Side-chain changes in a minibinder against the Lj965 prophage protein

The site on the Lj965 prophage protein from Cytophagales posed a problem of mixed chemistry: aliphatic and aromatic side chains lay among acids, amides and bases, so a binder had to cover greasy surface while accommodating polar groups. The starting point was a helical minibinder of 63 residues. Nothing was assayed; all structures and effects on binding were computed.

Target sequence: MSLAQTEAVQLFDLKKYQIDNLSVNFPLQGQSIEIELQNQGGRIRFIADIDNANEFVKKAKFQMRYKKVFSLRRLDLNGNHRNPPENAPSSLFEGYENYVFNKEDHIHFYIEGYGERWALPLAKFPEIGIKETDDLFEKMQKFFKYCNVEKLTVNKLLDL

Starting binder: MSKKTKLVKKIYKMMIPFSPSKLEKIRKKVFGPNAGNNLHFYSIAQLEKMAEELEKLLEEIKK

Each round mutated the best design so far and was compared with it.

Round 1 made Y12I in the binder's first helix, where Tyr12 lay against the target's Thr6, Val9 and Gln10 and hydrogen-bonded to Gln10. The model predicted essentially unaltered binding, and the mutation was not kept. Isoleucine lost the target's Gln10 but reached its Gln5, while binder Leu58 met target Leu92. New packing may have offset the lost bond.

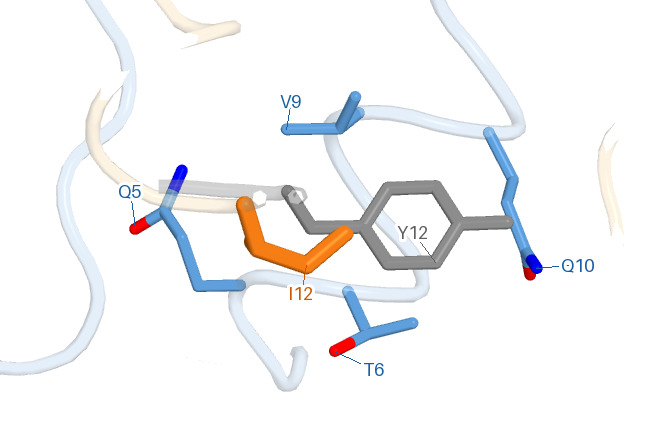
Y12I beside target Gln5, Thr6, Val9 and Gln10, with the old side chain gray, the new one orange and target residues blue. Throughout, dashed lines are the polar contacts of just the one model drawn; the discussion ignores those that don't recur across predictions.

Round 2 made L58I in the third helix, where Leu58 had no lasting contact with the target. The binder bearing it outperformed the starting design in the prediction and became the best design so far. Ile58 only grazed the target's Ser91 and Leu92, too little to explain the gain convincingly.

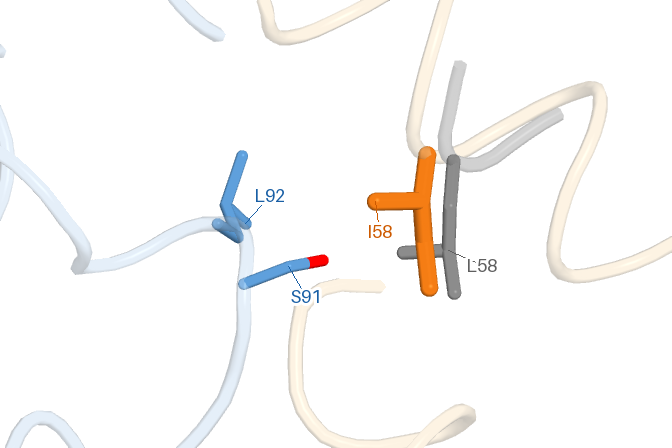
L58I near target Ser91 and Leu92.

Round 3 combined Y12M+L23G+R27L. Tyr12 rested on the target's first helix; in the binder's second helix, Leu23 brushed target Asp13 and Arg27 formed a salt bridge with it. The variant was expected to fall far short of the best design so far and was dropped. It could not be placed reliably on the target. The lost charge pair or a helix loosened by glycine could have contributed, but the causes were not separable.

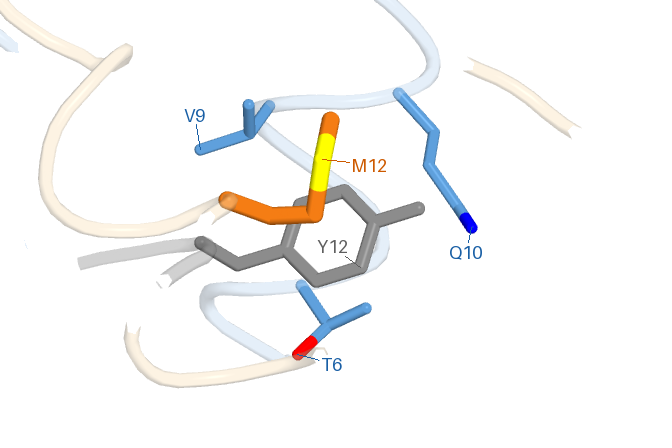
Y12M, overlaid on the earlier design's pose, with target Thr6, Val9 and Gln10.

Round 4 made K22R in the second helix, where Lys22 had no regular partner on the target. In predicted binding the variant was on par with its parent, and lysine stayed. Arg22 formed a salt bridge with target Glu127, perhaps too exposed to water to add much.

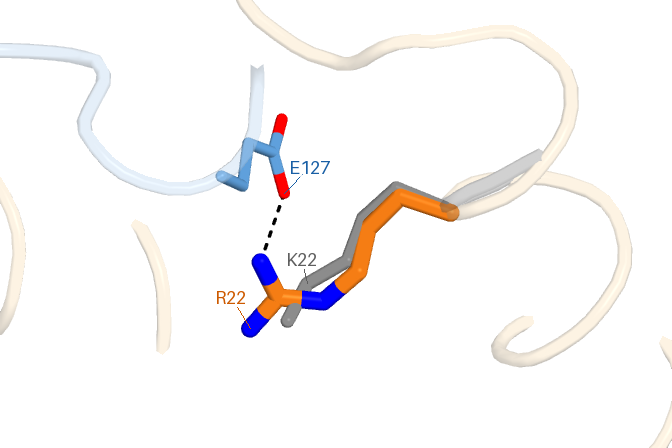
K22R near target Glu127.

Round 5 made I61M in the third helix. Ile61 touched the target's Leu92 and Phe125, and its backbone hydrogen-bonded to target Lys124. The model indicated improved binding, and the mutation was kept. Met61 had the same partners, so any advantage presumably came from a flexible, unbranched chain fitting them more closely.

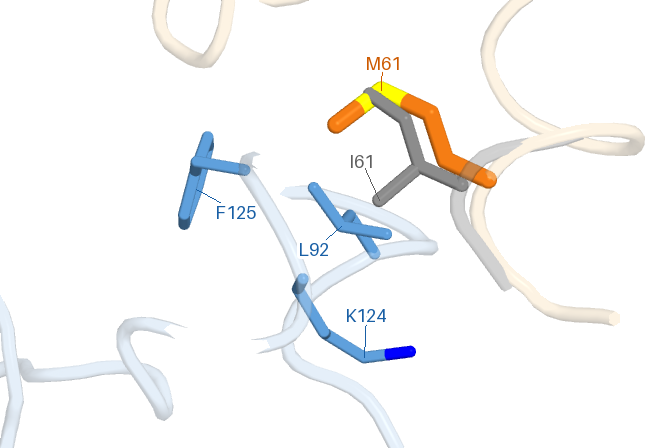
I61M with target Leu92, Lys124 and Phe125.

Round 6 made R27E, reversing the charge of the arginine paired with target Asp13. This binder was computed to underperform the best design so far by a wide margin and was discarded. Glu27 sat close to Asp13, probably turning attraction into repulsion, and a new contact between binder Ile16 and target Phe93 did not make up for it.

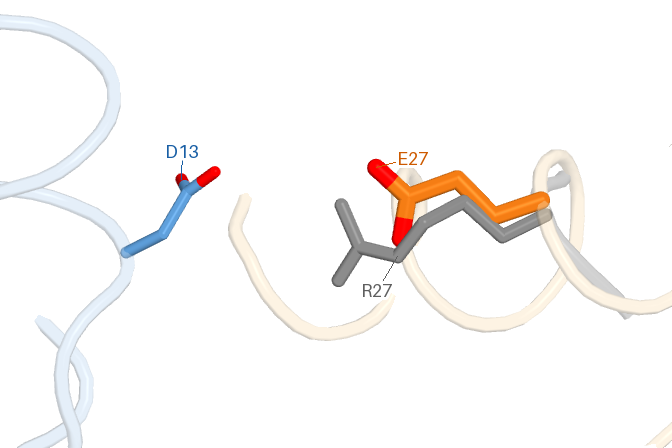
R27E beside target Asp13.

Round 7 made N37R in a binder loop, where Asn37 just reached target Asp13. The variant was expected to surpass its parent and was carried forward. Arg37 also touched Asp13 only lightly, and binder Met61 lost its backbone bond to target Lys124. The contacts did not explain the gain, though extra positive charge near the acid may have helped.

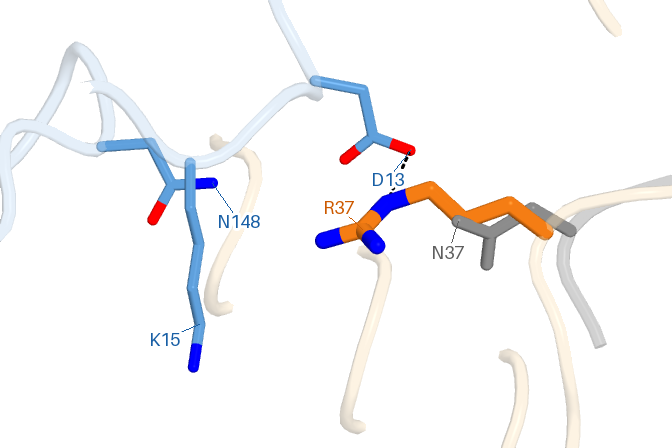
N37R near target Asp13, Lys15 and Asn148.

Round 8 tried K22R again, with Lys22 still making no consistent contact. Modelled binding was level with the best design so far, which stayed unchanged. The salt bridge to target Glu127 reappeared, again without evident benefit.

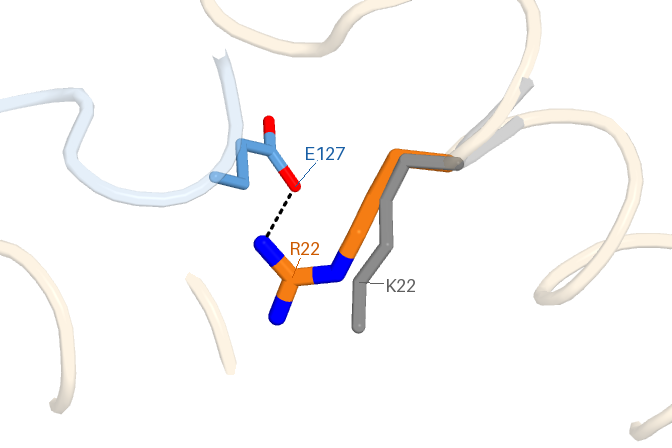
K22R with target Glu127.

Round 9 made M61V, shortening the side chain that lay on the target's Leu92 and Phe125. The model gave severely impaired binding, so methionine stayed. Val61 reached only Leu92, suggesting that it was too short to span the pair. Binder Pro17 picked up target Phe125 and Ile58 settled on target Leu92, apparently without compensating.

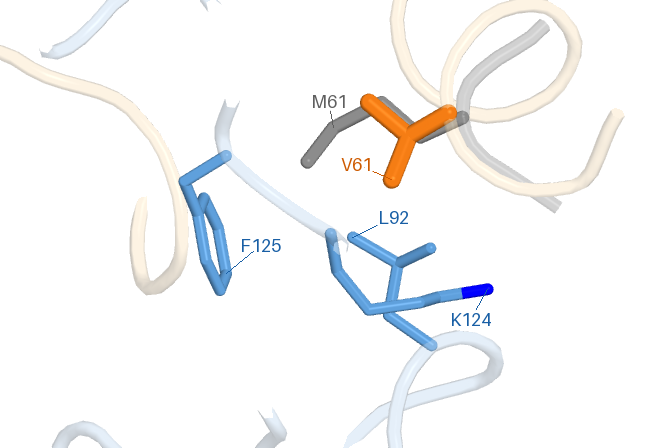
M61V with target Leu92, Lys124 and Phe125.

Round 10 made S19L in the loop after the first helix, where Ser19 sat against target Tyr146. The mutant was predicted to do far worse than its parent and was set aside. Leu19 added the target's Glu127 and Ile128 to its contacts, binder Lys22 paired with Glu127, and binder Lys62 hydrogen-bonded to target Ser91. These gains left the result unexplained; leucine may have crowded the loop or shielded the acid from water.

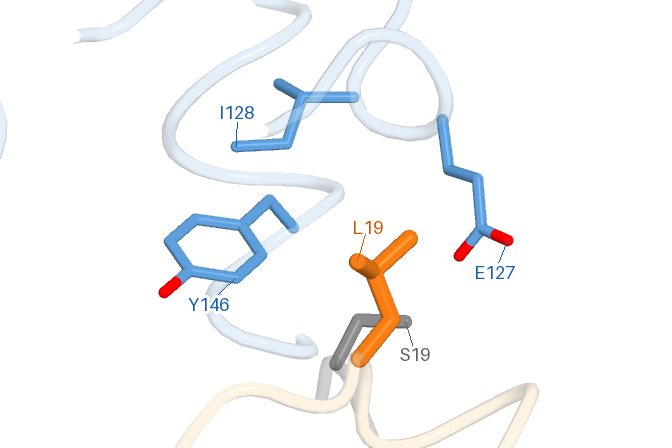
S19L among target Glu127, Ile128 and Tyr146.

Round 11 combined I16Y+P20H+K62T. Ile16, late in the first helix, touched the target's Gln5, Phe109 and Ile111, with a backbone bond to its Arg73. Pro20, early in the second, lay on the target's Phe12, Asp13 and Asn148, and Lys62 skimmed its Ser91 and Leu92. The variant was expected to fall well short and was not kept. Tyr16 traded target Gln5 for Ser90 and Phe93, His20 hydrogen-bonded to target Asp13 but lost Phe12, and Thr62 rested on target Leu92. Binder Met61 regained its backbone bond. The larger rings may have fitted poorly, but no mutation could be blamed individually.

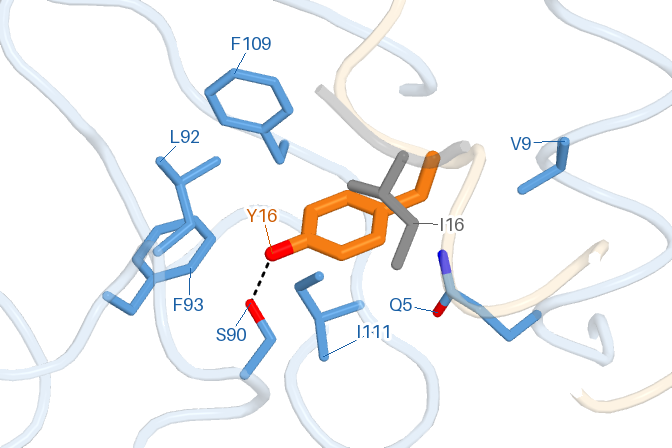
I16Y among target Gln5, Ser90, Phe93, Phe109 and Ile111.

Round 12 combined I16D+R27N+K62L, replacing the isoleucine beside target Phe109 and Ile111, the arginine paired with target Asp13, and the lysine near target Leu92. Predicted binding was far inferior, and the set was dropped. No dependable binding geometry emerged. An acid in greasy surroundings and a missing salt bridge were both plausible causes.

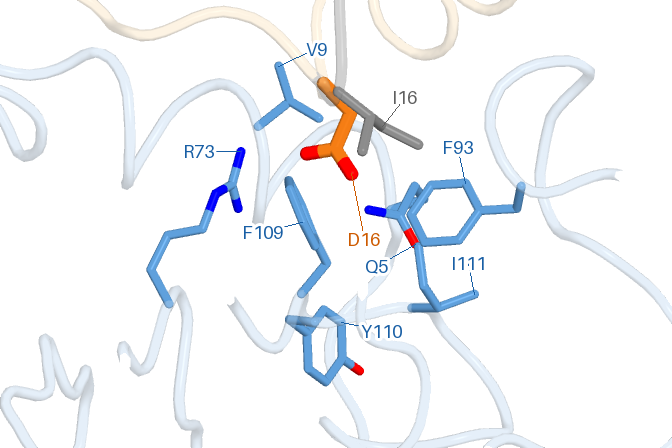
I16D, overlaid on the earlier design's pose, with target Gln5, Arg73, Phe109 and Ile111.

Round 13 combined F18I+K22R+F41L. Of the two loop phenylalanines, Phe18 brushed target Phe12, while Phe41, like Lys22, had no stable target contact. The model predicted improved binding, and all three were carried forward. Arg22 paired with target Glu127, whereas Ile18 and Leu41 held no steady contact. Binder Arg37 now hydrogen-bonded to the backbone of target Asp13 and lay on target Leu14, while Ile16 lost target Phe109 and Ile111. Since K22R alone had been neutral, the loop mutations may have reseated the binder, though neither was tested alone.

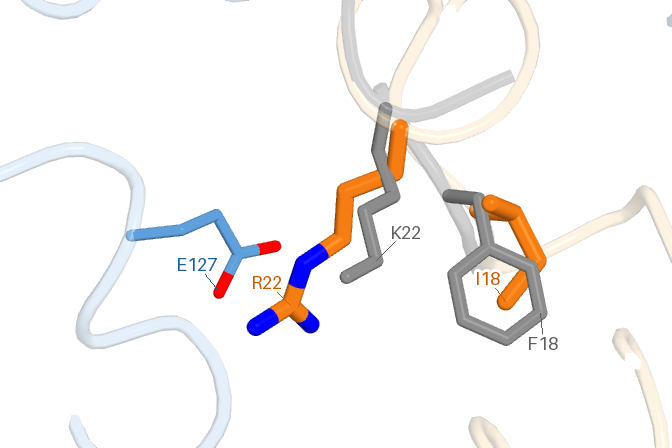
K22R and F18I, with target Glu127.

Round 14 made I58V, trimming a side chain at the fringe of the target's Ser91 and Leu92. The mutant performed like the best design so far in the model, and isoleucine stayed. Val58 grazed only Ser91, and binder Ile16 regained target Ile111. Both residues branch near the backbone, a shape that may have mattered more than reach.

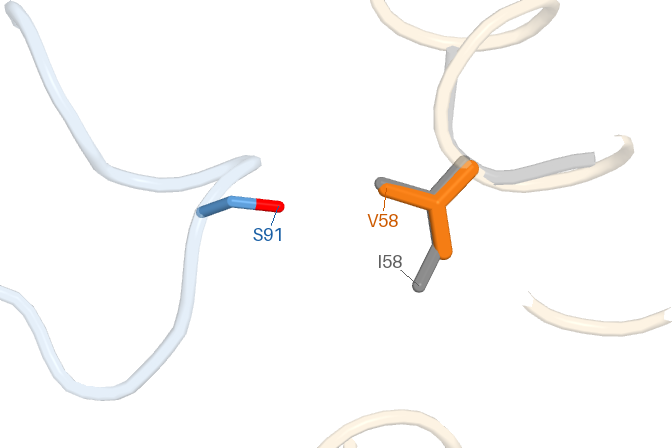
I58V near target Ser91.

Round 15 made M61F, with Met61 spanning the target's Leu92 and Phe125 and backbone-bonded to its Lys124. The variant was expected to bind less well and was discarded. Phe61 kept only Leu92. The rigid ring probably could not fit against Phe125, which valine had also missed.

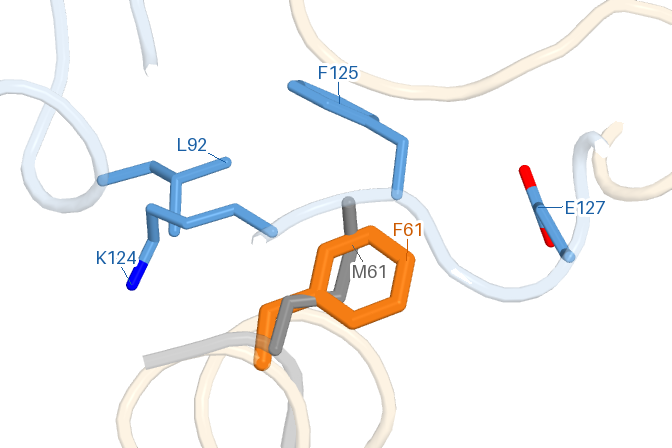
M61F with target Leu92, Lys124, Phe125 and Glu127.

Round 16 made I16R, where Ile16 touched target Gln5 and its backbone bonded to target Arg73. Computed binding was far inferior, and isoleucine stayed. The model could not settle on a complex. A long, charged side chain presumably suited neither the greasy neighbors nor the positive Arg73.

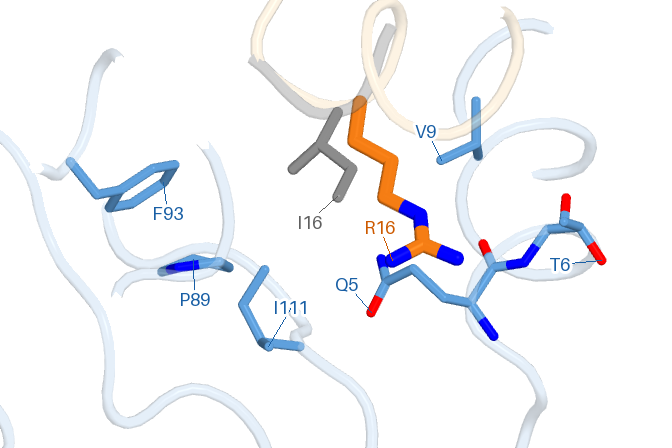
I16R, overlaid on the earlier design's pose, with target Gln5, Val9, Phe93 and Ile111.

Round 17 made R22K, reverting the arginine paired with target Glu127. The model showed little change in binding, and arginine stayed. Lys22 still touched Glu127 but without the salt bridge, further suggesting that this pair contributed little.

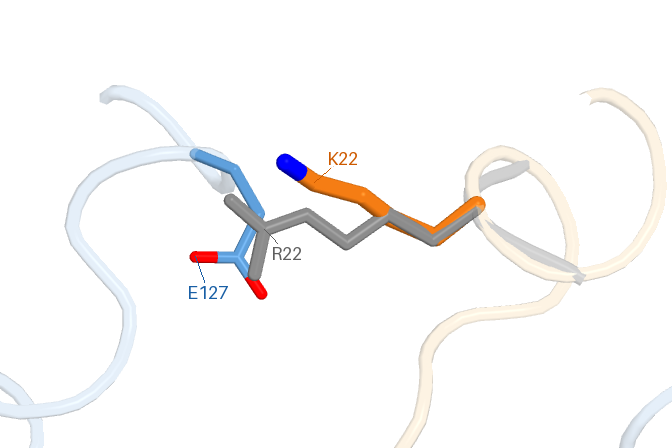
R22K beside target Glu127.

Round 18 combined Y12L+R22K+R27Q, replacing the tyrosine bonded to target Gln10 and the arginines paired with target Glu127 and Asp13. This binder was predicted to underperform greatly and was not kept. Leu12 touched only target Thr6, Lys22 maintained the Glu127 bridge, and Gln27 lost Asp13. Binder Ile16 met target Ile111 and Arg37 leaned on target Asp13. The loss of Arg27 was a likely contributor, though Y12L could not be excluded.

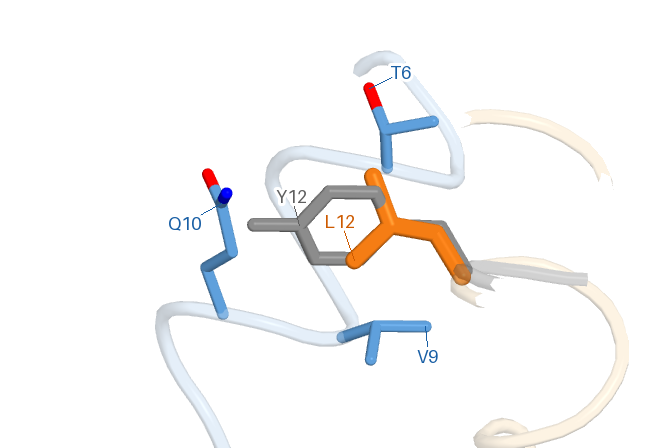
Y12L with target Thr6, Val9 and Gln10.

The best design overall came from round 13. It carried F18I+K22R+N37R+F41L+L58I+I61M and was predicted to bind far better than the start, with a confidently modelled interface.

Final binder: MSKKTKLVKKIYKMMIPISPSRLEKIRKKVFGPNAGRNLHLYSIAQLEKMAEELEKLIEEMKK

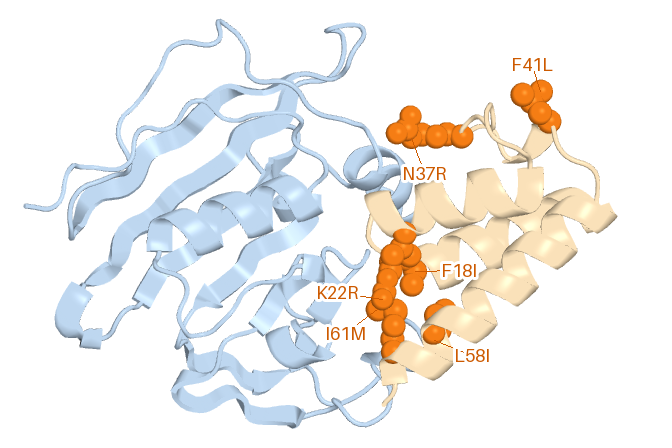
The final complex, with the target pale blue, the binder pale orange and side chains that differ from the start as orange spheres.

The predictions favored positive charge around target Asp13, where binder Arg27 and Arg37 both formed salt bridges in the final complex. Every variant lacking Arg27 fared far worse, although only the charge reversal was tested alone. Against the target's Leu92 and Phe125, they favored flexible methionine at binder position 61 over isoleucine, short valine or rigid phenylalanine. Isoleucine was preferred at binder position 16 and serine at 19, arguing against charge at the first and greasy bulk at the second.

Binder Met15, Pro17, Pro20 and Lys62 also lined the interface but were never changed singly. Binder position 12 accepted tyrosine or isoleucine, 22 lysine or arginine, and 58 isoleucine or valine. Added contacts alone were a poor guide to predicted binding; the model appeared to reward matched charge and side chains sized to the space available.